Q: The target is ketosteroid isomerase, and the standout residue at its site is a phenylalanine on a strand, with greasy, charged and amide side chains all close by. The binder is a small helical protein. Which sequences are we starting from?

Target: MLSRKYVHSQNKEGWLGLFAENGIIEDPIGKSPLDPAGNGHRTPAEREAFWDNNIAKSATVINIHQSYAAGSECANHVTLTIEMDLDGKRFKQEVNGIFTYHVDDAGKLLSLRGYWELEAAAKTLQSCE
Starting binder: MSGRERREREELRATLKEIVDALKRMGPDAPISPNFLAVVATALAEVDLELLRQLEEIFGPIR

Modelled complex:
């Protein structure tokens, strides 16, 4: 699970290097405040912005409960614990869902898709103190 | 709504107030991720529309 390794180590170059040139990120899938058009993050610049805006600004721990692979695709049941420091206070949320990965023949990501709901994550918000 | 659910909602509202207060002190340049901000706004829409209004005064409409 190189994606988890690079997120935990905050390795931007390693993480972006996992993607094919035309690789898409949909996290979460569909229209949301995070992707109002529902088109995903489809270009190298859009994927870099996704890292810079979300992954780089928080401490994310990825707990994989179960992993199922079939052909060039994998689906993981995970909990993401995402922490933020705001004005010296720490807060966290949890994203519980399914994350899917589809690779090309070279082993590069054609897609990373997150199946989760903002409303469910919202209920997990809590102070770390 | 159960007693447990009421306590959880009250705890969520208290946490959200702390977050909004911190963001008000930091201002629009606060280093909050768009993901976290969207989740906070989603929660506020359910539990405290006045705090949502205060958040949107800082960052503009989020939803």
């Amino acid at each position: 699970m190189l994606s988890r390794k690079y997120v935990h180590s905050q390795n931007k170059e390693g993480w972006l290097g996992l993607f094919a040139e035309n690789g898409i990120i949909e996290d979460p899938i569909g229209k949301s405040p995070l992707d109002p058009a529902g088109n995903g993050h489809r270009t190298p610049a859009e994927r870099e912005a996704f890292w810079d805006n979300n992954i780089a600004k928080s401490a994310t721990v990825i707990n994989i409960h179960q992993s199922y692979a079939a052909g060039s695709e994998c689906a993981n049941h995970v909990t993401l614990t995402i922490e933020m420091d705001l004005d010296g206070k720490r807060f966290k949320q949890e994203v519980n869902g399914i994350f899917t990965y589809h690779v090309d023949d070279a082993g590069k990501l054609l897609s990373l898709r997150g199946y989760w709901e903002l409303e469910a994550a919202a209920k997990t918000l809590q102070s770390c103190e | 709504m159960s007693g447990r659910e009421r306590r959880e909602r009250e705890e969520l509202r208290a946490t959200l107030k702390e977050i909004v207060d911190a963001l008000k002190r930091m201002g629009p340049d606060a280093p909050i991720s768009p993901n976290f901000l969207a989740v906070v706004a989603t929660a506020l829409a359910e539990v405290d529309l006045e705090l949502l209004r205060q958040l949107e005064e800082i960052f503009g409409p989020i939803r």

A: That phenylalanine is the target's F91. In the starting design, T15, E18 and I19 on binder helix 1 and F36 on helix 2 all rest on it. Around it, L12 and V39 cover the target's L125, A22 and L23 cover L86, R25 forms a salt bridge with D87, and N35 hydrogen-bonds to N54 and Q93. Helix 3 has no steady contact. All of this, structures and binding outcomes alike, comes from a prediction model; none of it has been measured in a laboratory.

Q: Trial 1 swaps P34N/V39R, both on helix 2. How does it fare?

A: It is predicted to bind more weakly, so the starting design remains the best design so far. V39 sits on the target's Q93, L118, A121, A122 and L125; R39 keeps only L118. P34 rests on N53, and N34 finds no steady partner. A likely reason is that a long charged side chain suits this largely greasy patch poorly, though P34N may contribute.

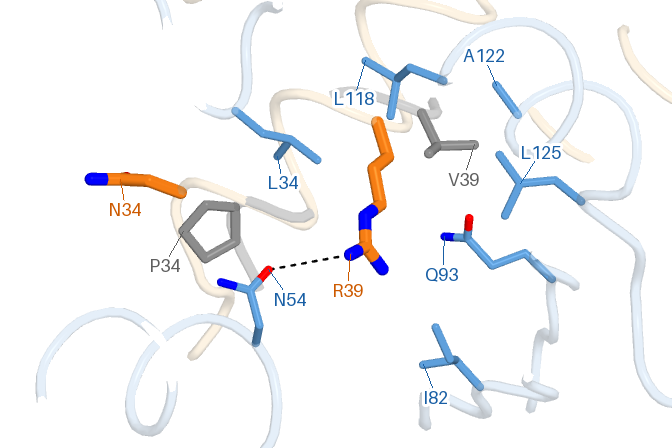
Close-up of P34N and V39R near the target's L34, N54, Q93, L118 and L125, with old side chains gray, new ones orange and target residues blue. Only one of the repeated predictions is pictured each time, with dashes for its possible hydrogen bonds; a bond that most other predictions lack is treated as absent in the text.

Q: Trial 2 stays on helix 2 with F36E/V40A. What does the calculation say?

A: It sees almost no difference, and the best design so far is kept. F36 spans the target's I82, M84, F91, K92, Q93 and L125, while E36 touches only I82 and M84. V40 rests on L125, which A40 scarcely reaches. N35 also loses its backbone hydrogen bond to N54. With so much contact lost, a clear predicted penalty would be no surprise; the contacts don't explain the tie.

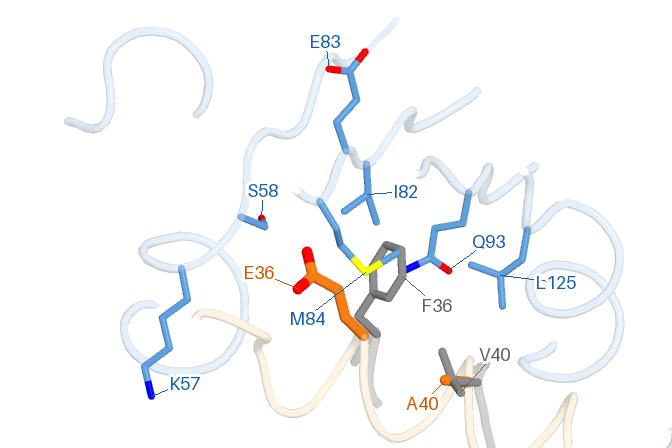
Close-up of F36E and V40A near the target's I82, M84, Q93 and L125.

Q: Trial 3 pairs L12K on helix 1 with I62A in a loop near the binder's end. Better or worse?

A: Worse, by prediction, and it is not carried forward. L12 lies against the target's L125. K12 instead hydrogen-bonds to the backbone of A122, K123 and L125. I62 only grazes P33, and A62 loses even that. Perhaps the new polar links don't repay the lost greasy contact, but the two swaps aren't separated.

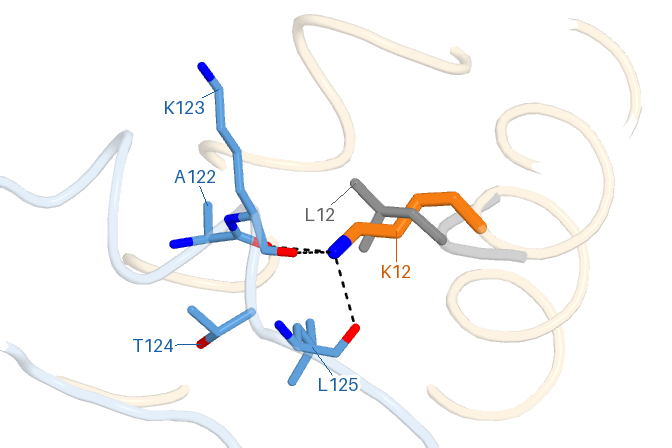
Close-up of L12K near the target's A122, K123, T124 and L125.

Q: Trial 4 tries A22L/N35V, one swap on each of the two contacting helices. What comes of it?

A: The prediction is about level, so the best design so far stands. A22 touches the target's L86; L22 leaves it for K89 and F91. V35 keeps the backbone hydrogen bond to N54 but loses the side-chain bond to Q93. Meanwhile E18 gains a salt bridge with K89. Gains and losses may simply offset each other.

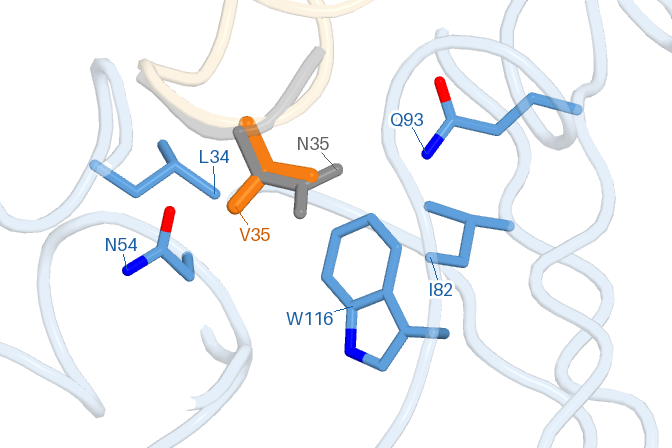
Close-up of N35V near the target's L34, N54, Q93 and W116.

Q: In trial 5 the swaps are E18T on helix 1 and V40F on helix 2. Does the pair help?

A: No, it is disfavored by the calculation, and the best design so far is unchanged. T18 still touches the target's F91 and adds K89, but without a negative charge to offer that lysine. F40 extends from L125 to M84 and L86, while A22 and L23 come off L86 and I32 comes off M84. The bulky ring may be displacing its neighbors.

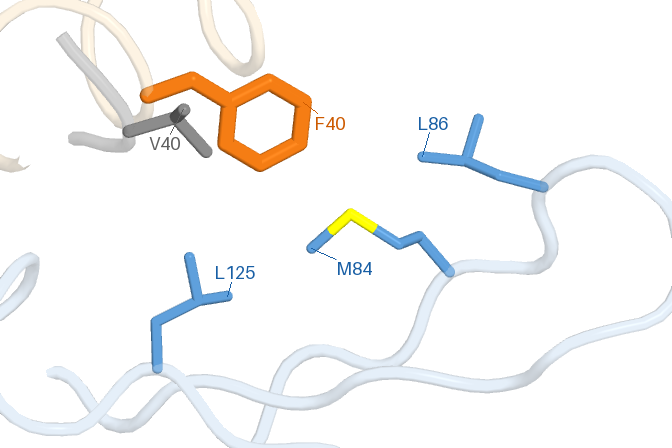
Close-up of V40F near the target's M84, L86 and L125.

Q: Trial 6 is T15V/V39Y. How does that compare?

A: The pair is predicted to bind more weakly, and neither swap is kept. V15 holds the same target residues as T15, F91 and Q126. Y39 gains W116 but gives up A122 and L125, and loop residue I32 comes away from M84 and L86. Tyrosine is probably too large or too polar for the place valine fills.

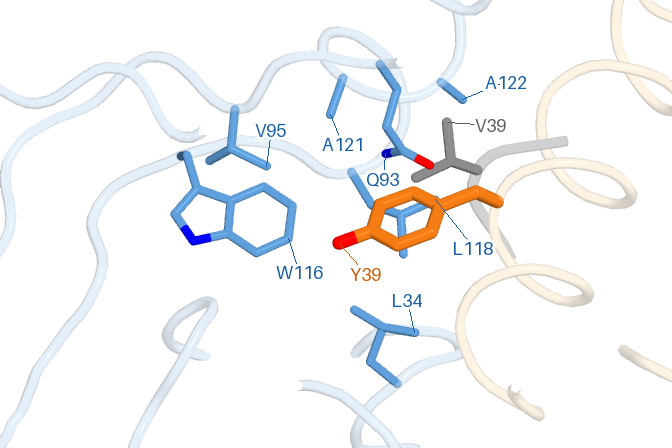
Close-up of V39Y near the target's Q93, W116, L118, A121 and A122.

Q: Trial 7 swaps E11K on helix 1 and L49E on helix 3. What changes?

A: Very little: predicted binding is about the same, and the best design so far stays. E11K reverses a charge, and L49E puts a charge where there was a greasy side chain. Neither position has a steady target contact before or after, which probably explains the small effect.

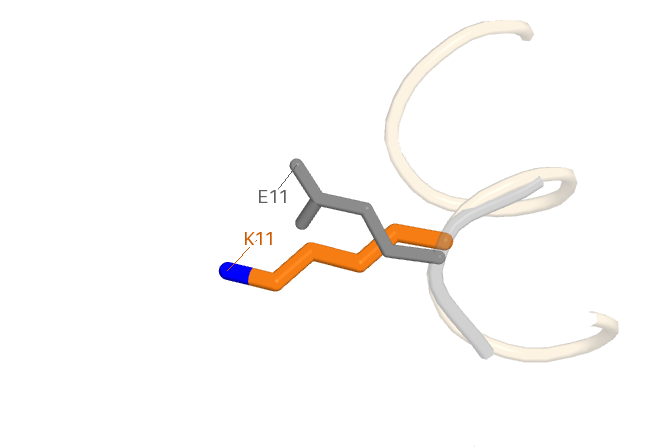
Close-up of E11K, with no target residue near enough to be drawn.

Q: Trial 8 swaps A22E/A43L. What is the verdict?

A: Much weaker predicted binding, so it is set aside. E22 gives up the target's L86 for a salt bridge with K89, but it also sits close to D87, which is negative too. L43 stays on A122, as A43 does. Elsewhere P34 leaves N53 and N35 loses its backbone bond to N54. Repulsion from D87 may be part of the cost; A43L's share is unknown.

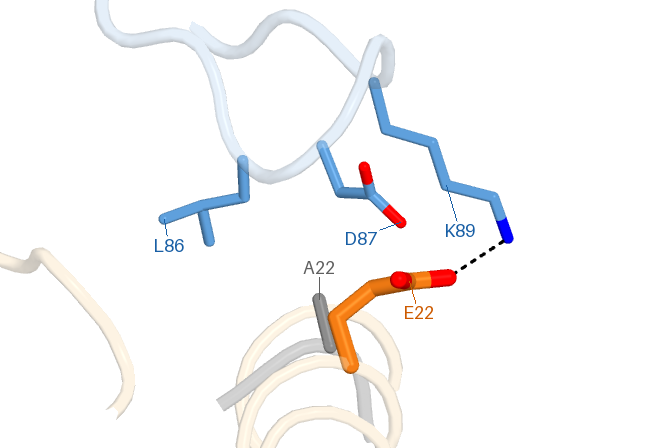
Close-up of A22E near the target's L86, D87 and K89.

Q: Trial 9 changes helix 1 twice, with L12V/R25E. Where does it land?

A: Below the best design so far, which stays in place: the pair is predicted to bind more weakly. V12 loses the target's L125 and only grazes A122 and K123. R25 has a salt bridge with D87, whereas E25 barely meets that residue. Placing a negative charge near a negative D87 is a plausible penalty, alongside the shorter side chain at 12.

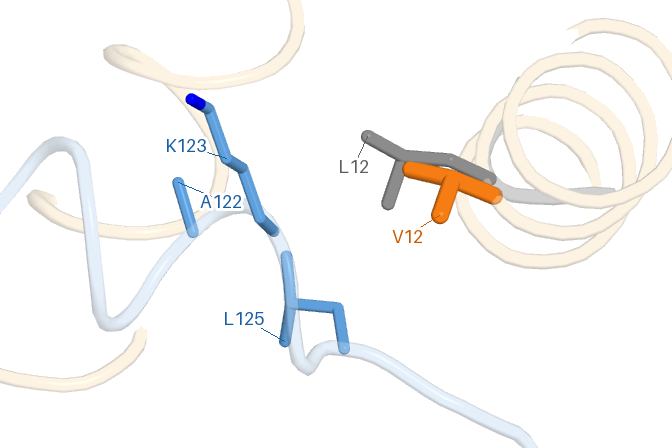
Close-up of L12V near the target's A122, K123 and L125.

Q: Trial 10 puts isoleucine in two places, A22I/T42I. What happens?

A: The pair is predicted to bind more tightly and becomes the best design so far. I22 keeps the target's L86 and adds K89 and F91. I42 keeps L118, E119 and A122 and adds P33. E18 also gains a salt bridge with K89. The larger greasy side chains probably cover more of the surface, but the trial can't say which matters more.

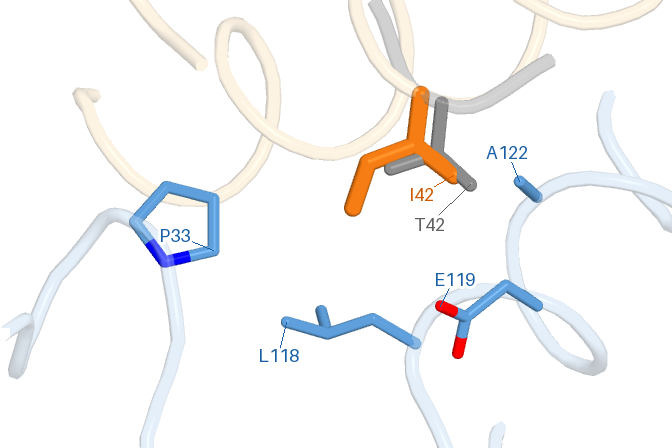
Close-up of T42I near the target's P33, L118, E119 and A122.

Q: With A22I/T42I carried forward, trial 11 adds L23Y/I62L. Is that an improvement?

A: It is not; the calculation disfavors it, and the A22I/T42I design is kept. Y23 remains on the target's L86, and L62 loses I62's faint touch on P33. S33 gains a hydrogen bond to the backbone of N53, but N35's side chain loses its bonds to N54 and Q93. Those lost polar links may be the cost, whichever swap causes them.

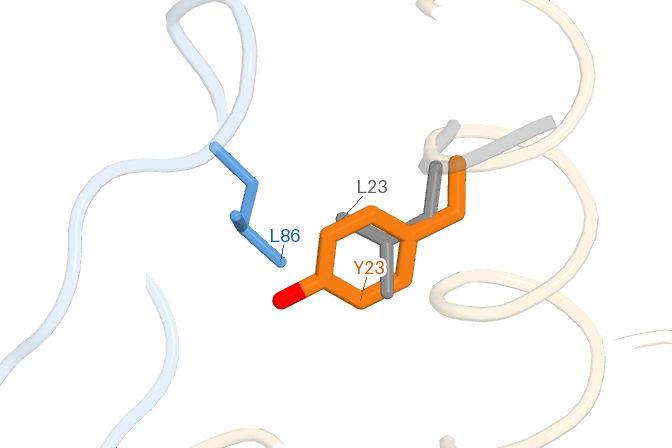
Close-up of L23Y near the target's L86.

Q: Trial 12 trims both isoleucines, I22A/I42V. Does their size matter?

A: It appears to, since the trimmed pair is predicted to bind more weakly and is not kept. A22 holds only the target's L86, without K89 and F91. V42 loses P33 and A122. The salt bridge between E18 and K89 goes as well. This fits the idea that greasy bulk helps here, still without separating the two positions.

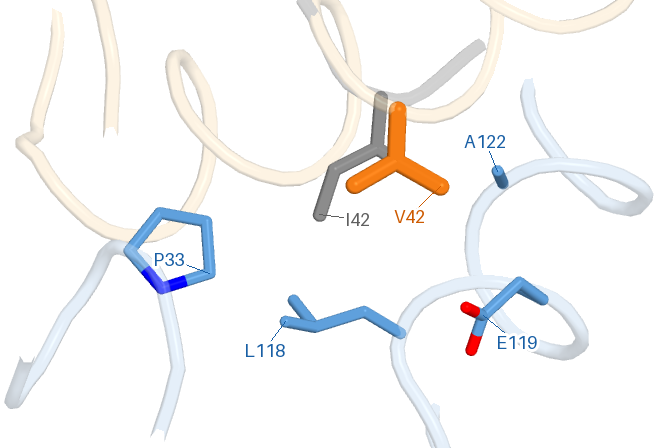
Close-up of I42V near the target's P33, L118, E119 and A122.

Q: Trial 13 swaps neighbors where the loop meets helix 2, S33Y/N35A. What follows?

A: A large predicted loss, and the best design so far is untouched. Y33 settles on the target's N53 and M84, which S33 only brushes. A35 keeps contact with N54 but loses the hydrogen bonds to N53, N54 and Q93. Alanine's side chain cannot hydrogen-bond, a likely factor, though Y33 may also do harm.

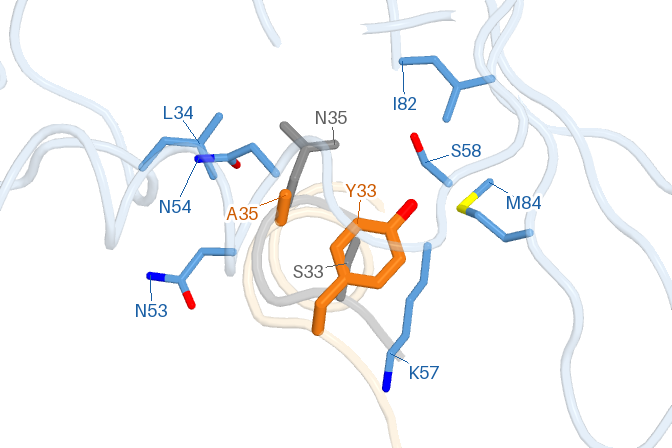
Close-up of S33Y and N35A near the target's L34, N53, N54 and M84.

Q: Trial 14 is S33Q/I62Y, both in loops. How does it rank?

A: Lower than the best design so far, which remains. Q33 makes a side-chain hydrogen bond to the backbone of the target's A56 and rests on M84. Y62 has no steady contact. Yet L23 leaves L86, and N35's side chain drops N54 and Q93. The new bond may come at the expense of better ones nearby.

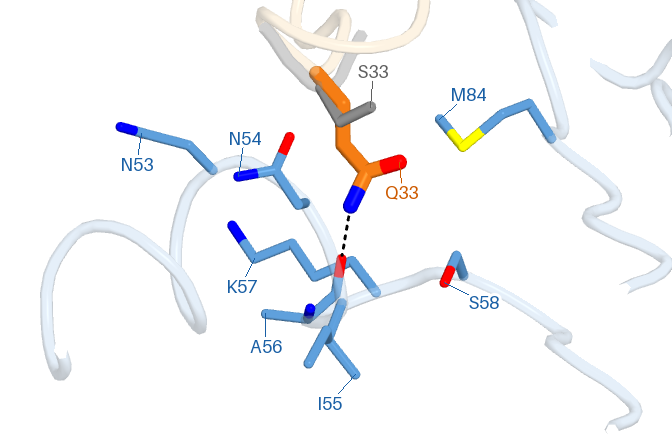
Close-up of S33Q near the target's N53, A56 and M84.

Q: Trial 15 swaps P34S at the start of helix 2 and Q54E on helix 3. Any change?

A: Hardly any is predicted, so the best design so far holds. S34 replaces proline's contact on the target's N53 with a backbone-to-backbone hydrogen bond. N35 gives up its own such bond to N53 and makes a backbone bond to N54 instead. Position 54 of the binder touches nothing either way. One link seems to stand in for another.

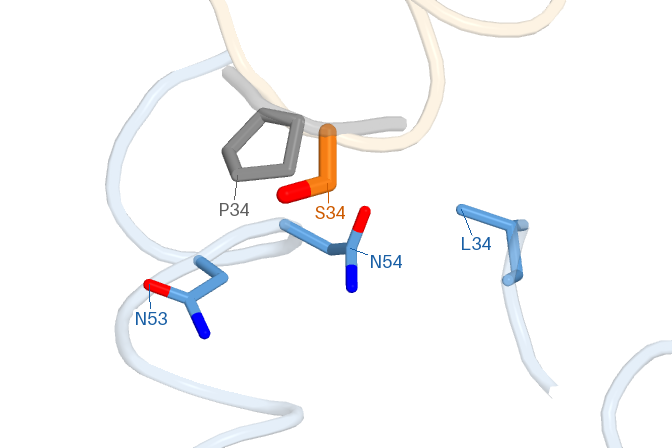
Close-up of P34S near the target's L34, N53 and N54.

Q: Trial 16 returns to L12K, now with P31L in the loop. Does the new setting change things?

A: No, this pair too is predicted to bind more weakly, and it is dropped. K12 trades the target's L125 for hydrogen bonds to the backbone of A122 and K123. L31 moves from grazing M84, D85 and L86 to grazing K57. F36 also leaves L125. Losing greasy cover at L125 is a reasonable suspect, with P31L's part unresolved.

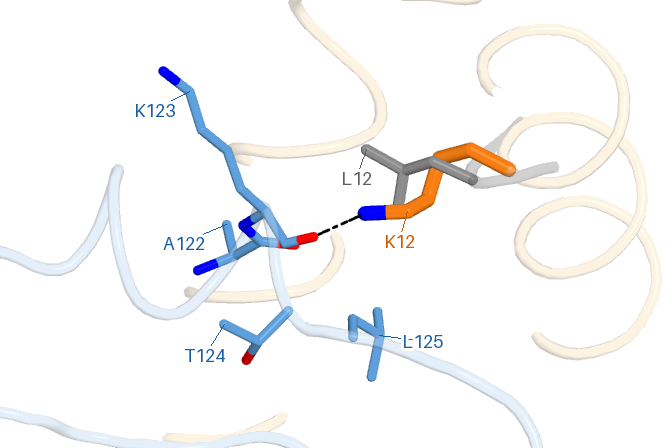
Close-up of L12K near the target's A122, K123, T124 and L125.

Q: Trial 17 swaps P34D/N35Q, side by side on helix 2. What does it do?

A: It is favored by the calculation, with tighter predicted binding, and becomes the best design so far. D34 makes a backbone-to-backbone hydrogen bond with the target's N53. Q35 keeps the side-chain bond to Q93 and makes a backbone bond to N54. S34 formed the same N53 bond without a gain, so that bond alone doesn't explain the result. Keeping an amide at 35 may help, but the swaps are not separated.

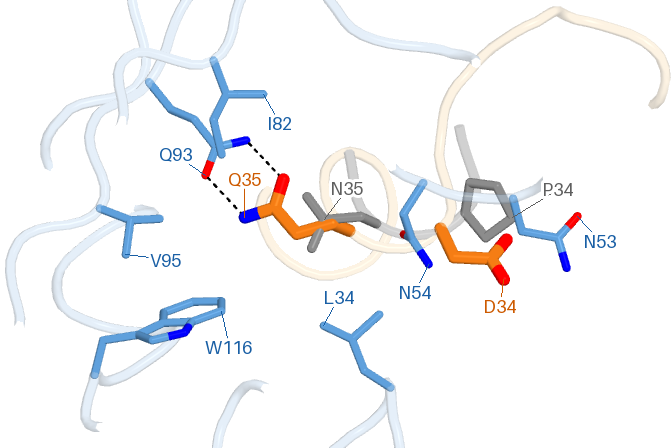
Close-up of P34D and N35Q near the target's L34, N53, N54 and Q93.

Q: Which design ends up best overall?

A: The one carrying A22I/T42I and P34D/N35Q, predicted to bind far more tightly than the start.

Final binder: MSGRERREREELRATLKEIVDILKRMGPDAPISDQFLAVVAIALAEVDLELLRQLEEIFGPIR

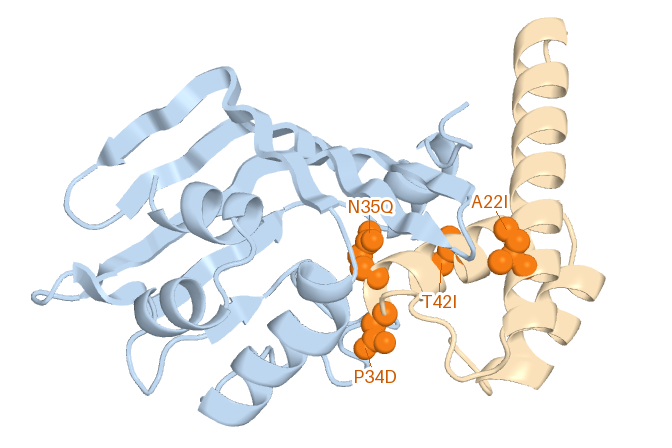
The whole final complex, target pale blue and binder pale orange, with the side chains that differ from the start as orange spheres.

Q: So what does this target want from a binder?

A: The predictions favor greasy side chains over its greasy patches. Leucine at 12 covers L125, and neither lysine nor valine does as well in the pairs tried. Isoleucine at 22 spans L86, K89 and F91; in the pairs tried, leucine there is about level with alanine, and glutamate fares far worse. Isoleucine suits 42, and valine at 39 outranks arginine and tyrosine, again in pairs.

Charge should be matched: R25 faces D87, and E18 can pair with K89. Near N53, N54 and Q93, aspartate at 34 with glutamine at 35 is the favored pair, while alanine at 35 appears in one of the weakest trials. Small S33 looks better left alone, as both larger replacements come in pairs that rank lower. F36 has the broadest contact, yet its swap to glutamate ranks level, so its importance stays open. In general, the predictions advise against mismatched charge, and against bulk that may push neighbors away.